# Designing a minibinder against a DinB family protein

The target is a DinB family protein from Phycisphaerae.

Target sequence: MTTSPLAGAILISWRRNGAYALRLVGDLTHAQMTAQPVPGVTMNHPAWVLSHLNVYAPIARALCEAAPFDDPADHPFGVKSTVVNDPGAYPDRRALIEEYRVLHDAAQAALERTDEAALAATNPLARWREMHPTVGDMLVTLMVKHESTHLGQLSAWRRAMGLPPVQV

Starting binder: MGVYSKIFELFDRFKKGHPEKTEAFKEALAKERGKSLSEAEQALRLMFASMLAKMLKLFRSQGKSAEEFLKAVEEALSR

Predicted structure:
Amino acid sequence: MTTSPLAGAILISWRRNGAYALRLVGDLTHAQMTAQPVPGVTMNHPAWVLSHLNVYAPIARALCEAAPFDDPADHPFGVKSTVVNDPGAYPDRRALIEEYRVLHDAAQAALERTDEAALAATNPLARWREMHPTVGDMLVTLMVKHESTHLGQLSAWRRAMGLPPVQV
Amino acid sequence: MGVYSKIFELFDRFKKGHPEKTEAFKEALAKERGKSLSEAEQALRLMFASMLAKMLKLFRSQGKSAEEFLKAVEEALSR
Repeated sequence: MTTSPLAGAILISWRRNGAYALRLVGDLTHAQMTAQPVPGVTMNHPAWVLSHLNVYAPIARALCEAAPFDDPADHPFGVKSTVVNDPGAYPDRRALIEEYRVLHDAAQAALERTDEAALAATNPLARWREMHPTVGDMLVTLMVKHESTHLGQLSAWRRAMGLPPVQV
Repeated sequence: MGVYSKIFELFDRFKKGHPEKTEAFKEALAKERGKSLSEAEQALRLMFASMLAKMLKLFRSQGKSAEEFLKAVEEALSR
């Protein structure tokens, strides 16, 4: 199988961010997963960030495979979701991390098997097409931009918590 | 309307159909977590929706449709 240049570029970011995400949460306690370190400010805490990322990794896999997926717009952990601080609203830390590893690895493997014709295909979700006409365009957003943005939010959250920086 | 929007509508229907149970859960959660009733309701709503989203994922893995899932949940909630 020959990996296209676009897929190869996405995979560099995806693999690095997968390792980075695990380092960002690796030293946290269960209680810290929903902590809000800045009074009066609701930050995207680690439980929400991982729950949110775990909505989109399966969609990236489905796009690679030309498989159906439900529109995530109103998903409980989707883009419009409210950050809730109750830890009972989220899977626990261990479950979130294991789910992240499984889903992230599956999306990686799917992209490694994706050819250029599949990447050039029309984005199957109409409301995404104006900004992301093709599957490849959408995968750049989901697997590079979106993940990097949220891992950056986690890095900022760690700083607000007074936690040491981790290797990017 | 997407399947996740319909899941939230099911929460509203459950709340309307079982107001005493819903208020009791909300009051207990608010007391246990030191939260307002409004915050407790937001948490309850998210707990309900996330549980159903997880069940939908399992239902889909069995090759069944979102429509079949919603019908089954509606039937269970009407009992």

All structures and binding effects here are predicted by computation, not measured.

## 1. Y4H/S50K

How do these substitutions in binder helices 1 and 3 compare with the starting design, the first template?

Prediction: A large loss, with no reliable pose. In the template, Y4 lies against target D70, P72, D74, H75 and P76, while S50 meets target F77. A smaller ring may cover that loop poorly, or lysine may crowd F77.

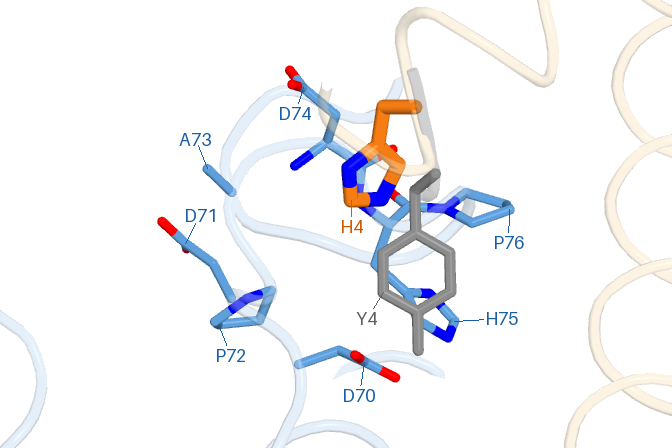
Y4H (old side chain gray, new orange), overlaid on the earlier pose beside target residues D70 to P76 (blue). In every panel, a dashed line is a polar contact in that particular model; some don't hold up in repeat predictions, and the text doesn't count them.

## 2. V3A

What does trimming this helix 1 valine do?

Prediction: It ranks lower. V3 touches target D70, whereas alanine makes no lasting contact. The binder also loses the S5 hydrogen bond to target D74 and the K57 salt bridge to target E99, suggesting a shift in seating.

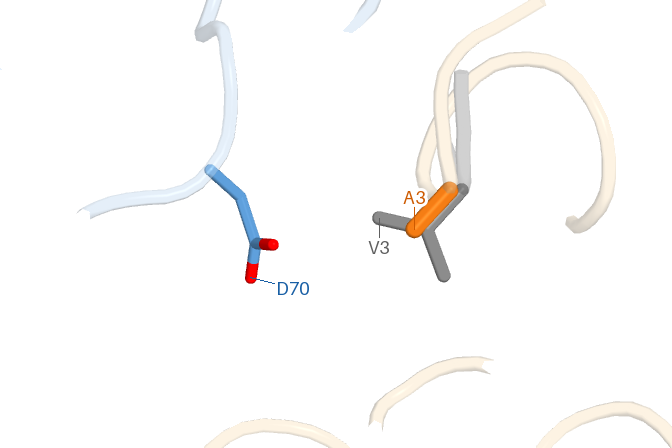
V3A beside target D70.

## 3. V3Q/L46I/A53T

How does this trio in helices 1 and 3 fare?

Prediction: It ranks far lower and docks uncertainly. The template's V3 meets target D70, A53 meets target P76, and L46 spans target P76, F77, V84, A89 and Y90. Branched threonine might crowd the proline, but no substitution can be singled out.

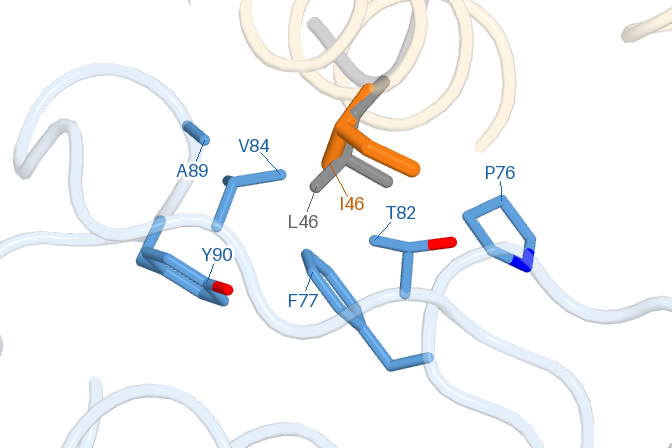
L46I among target P76, F77, V84, A89 and Y90.

## 4. K35T/M47D

What follows from a threonine in the binder's loop and an aspartate in helix 3?

Prediction: The pair is predicted to destabilize the complex. T35 gives up lysine's faint contact with target N85, and D47 only grazes target G88 and A89, which methionine covers. A short, acidic side chain probably suits this spot near target D86 poorly.

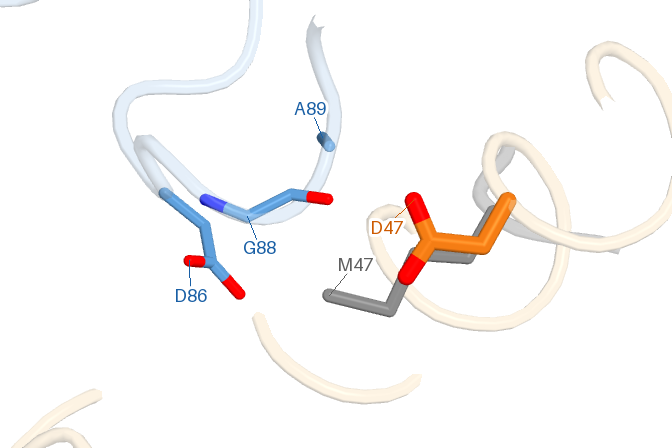
M47D near target D86, G88 and A89.

## 5. F8I

Does helix 1 need an aromatic ring here?

Prediction: The rank is essentially unchanged, and the template stays. F8 rests on target P76, while I8 leans on target D74 instead. The ring appears dispensable, at least when isoleucine replaces it.

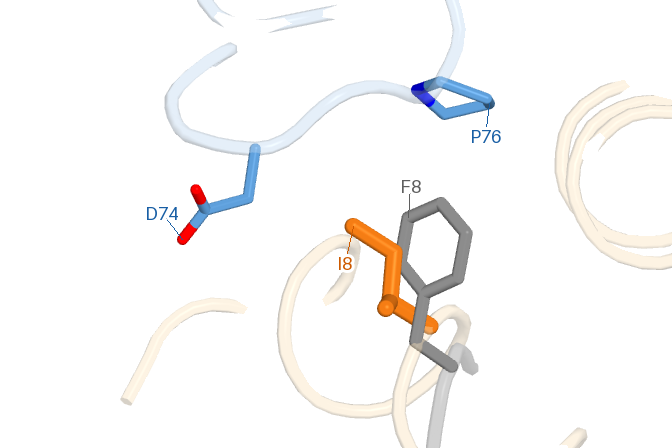
F8I beside target D74 and P76.

## 6. K35R/L46I

What do two conservative substitutions, in the loop and helix 3, accomplish?

Prediction: A gain, making this the new template. R35 settles against target N85, which lysine only brushes. I46 keeps target P76 and F77 but loses V84, A89 and Y90. Arginine's broad tip may supply the benefit, though neither substitution is tested alone.

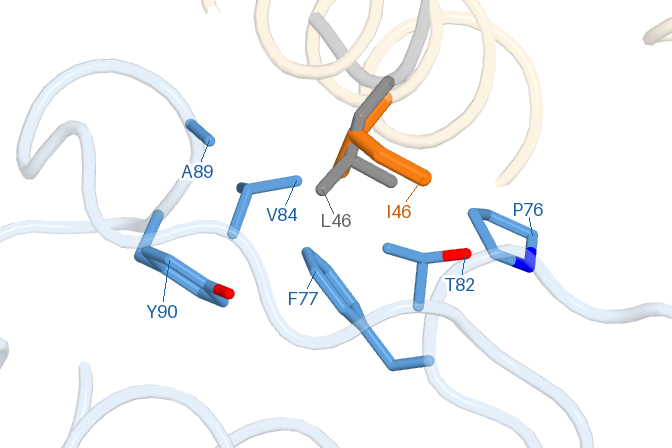
L46I among target P76, F77, V84, A89 and Y90.

## 7. R33K/S50N/K57Q

How do these polar exchanges in helices 2 and 3 rank?

Prediction: Lower than the template. K33 loses arginine's packing and salt bridge with target D86, a plausible cause. N50 still meets target F77, and neither K57 nor Q57 holds a steady contact here. A new salt bridge from binder K54 to target E99 does not make up the difference.

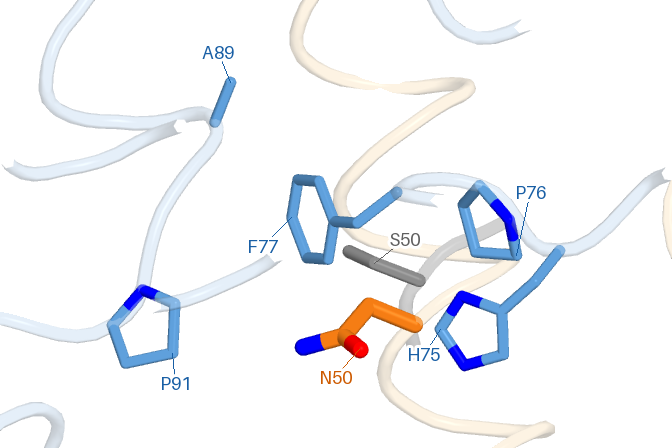
S50N near target P76, F77 and A89.

## 8. R33L/A43M

What happens with larger hydrophobic surfaces at these positions in helices 2 and 3?

Prediction: A large loss, without a dependable pose. Both original residues touch target D86. Leucine cannot reproduce the R33 salt bridge, perhaps leaving that acid unpartnered, and methionine may not fit where alanine does.

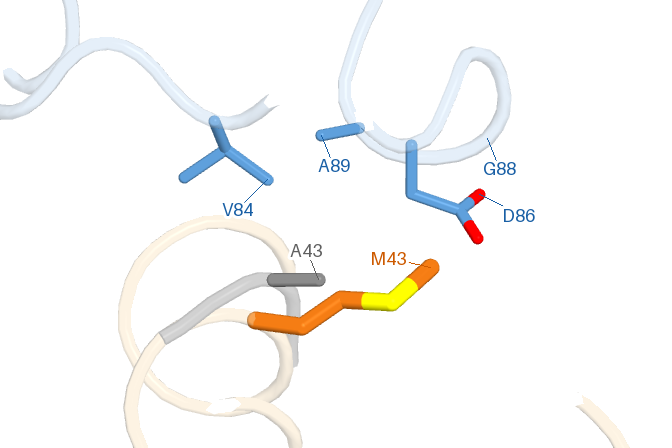
A43M near target V84, D86, G88 and A89.

## 9. R60H

What is the effect of histidine at this helix 3 position?

Prediction: It ranks higher and joins the template. Arginine's salt bridge to target D70 gives way to a hydrogen bond and packing with the same residue. The compact ring may fit more snugly, so a full positive charge seems unnecessary here.

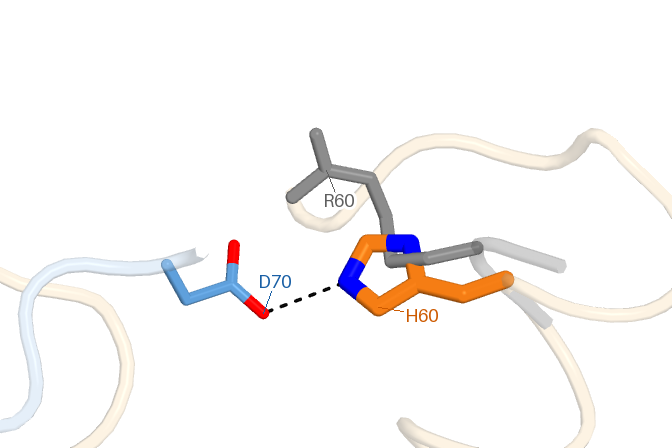
R60H beside target D70.

## 10. F8L/A53G

How does the binder respond to smaller residues in helices 1 and 3?

Prediction: It ranks far lower, and its placement is uncertain. In the template, F8 contacts target P76 and A53 skims target H75. Since position 8 tolerates isoleucine, helix-weakening glycine is the likelier culprit, though this remains an inference.

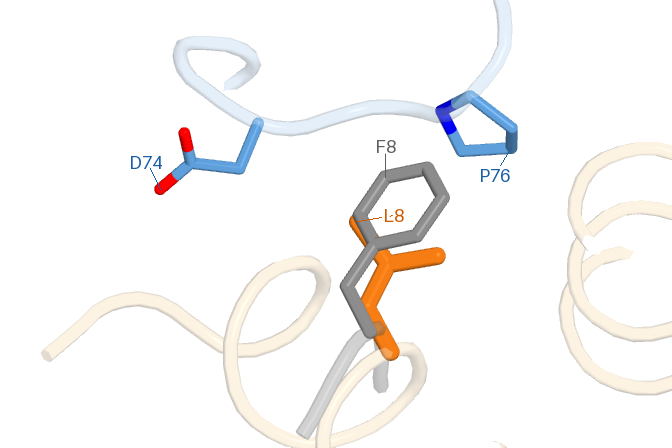
F8L beside target D74 and P76.

## 11. R35K/A53L

What comes of restoring the loop lysine while enlarging position 53?

Prediction: The pair is predicted to destabilize the complex greatly. K35 loses arginine's packing and backbone hydrogen bond with target N85. L53 reaches target H75, P76 and F77, but S50 leaves target F77 and H60 leaves target D70. The added bulk may displace helix 3.

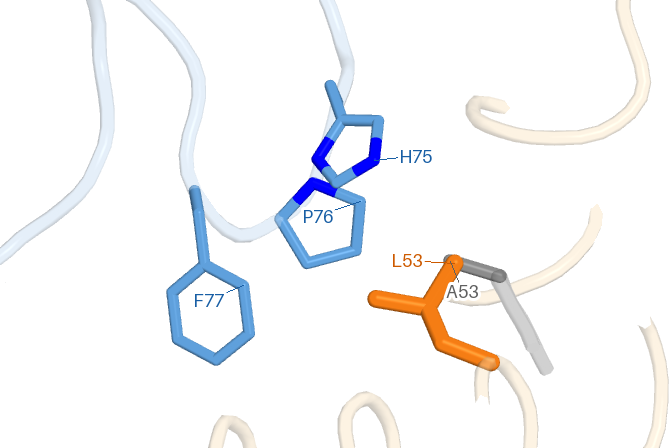
A53L against target H75, P76 and F77.

## 12. R33Q/A49R/L56F

Where does this combination in helices 2 and 3 rank?

Prediction: Far below the template, with no trustworthy pose. Glutamine removes the charge facing target D86. A49 sits against target P76 and L56 grazes target D70, so either bulkier replacement could obstruct docking.

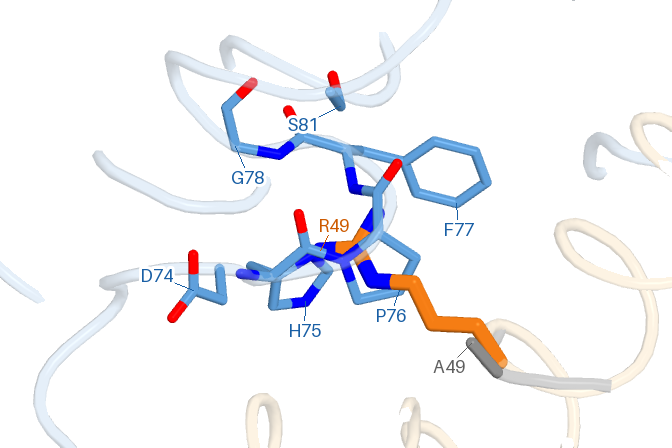
A49R overlaid on the earlier pose, near target D74 to G78 and S81.

## 13. F8W/A49F/L56F

What do three larger, aromatic side chains in helices 1 and 3 bring?

Prediction: A large loss, and docking is unresolved. F8 and A49 already share target P76, so enlarging both may overfill the space around it. F56, near target D70 in the template's pose, could also contribute.

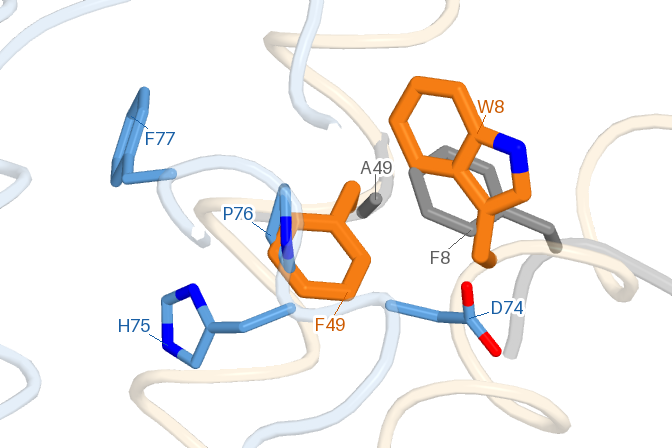
F8W/A49F overlaid on the earlier pose, near target D74 to F77.

## 14. R33L/M47R/H60R

What results from redistributing arginines across helices 2 and 3?

Prediction: A gain, and all three substitutions enter the template. L33 still touches target D86, while R47 takes over the salt bridge and retains methionine's contacts with target G88 and A89. This handover may explain why R33L is tolerated here, unlike in round 8. R60 resumes its salt bridge to target D70, and S50 gains a hydrogen bond to the target A89 backbone. Individual contributions remain unknown.

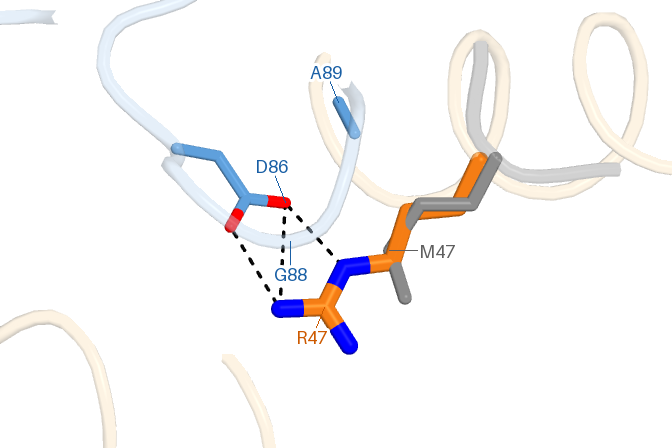
M47R beside target D86, G88 and A89.

## 15. F8N/L29M/A53S

How does one substitution in each helix affect the binder?

Prediction: It ranks far lower. N8 trades contact with target P76 for a hydrogen bond to the target D74 backbone. S53 only brushes P76, and binder Y4 loses it too. M29, like leucine, hardly reaches target D86. Reduced nonpolar cover on the proline probably contributes.

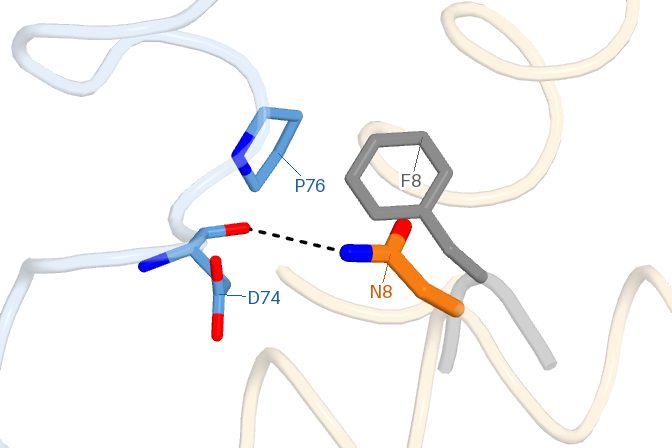
F8N beside target D74 and P76.

## What the target wants

The best design is the round 14 template, carrying R33L/K35R/L46I/M47R. It ranks far higher than the start, with a confidently predicted interface.

Final binder: MGVYSKIFELFDRFKKGHPEKTEAFKEALAKELGRSLSEAEQALRIRFASMLAKMLKLFRSQGKSAEEFLKAVEEALSR

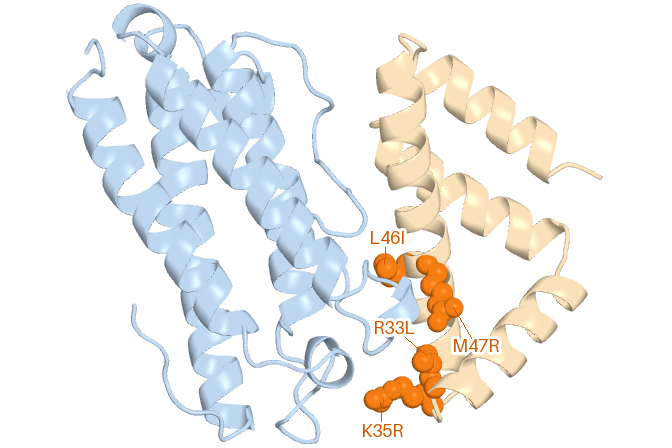
The final complex, with the target pale blue, the binder pale orange and side chains differing from the start as orange spheres.

The predictions favor close, largely nonpolar cover around target P76, provided by binder Y4, F8, A49 and A53. Isoleucine also serves at position 8. Binder I46 covers target V84 and A89, small S50 fits beside target F77, and valine outperforms alanine at position 3.

They also favor partners for the target's acids: arginine at binder position 47 or 33 for D86, arginine or histidine at 60 for D70, S5 for D74 and K57 for E99. Binder R35 adds contact with target N85.

The changes to avoid are an acid at binder position 47, leaving target D86 without a positive partner, enlarging A43, A49 or L56, and replacing Y4 or A53. These warnings are tentative, since each comes from substitutions made in combination.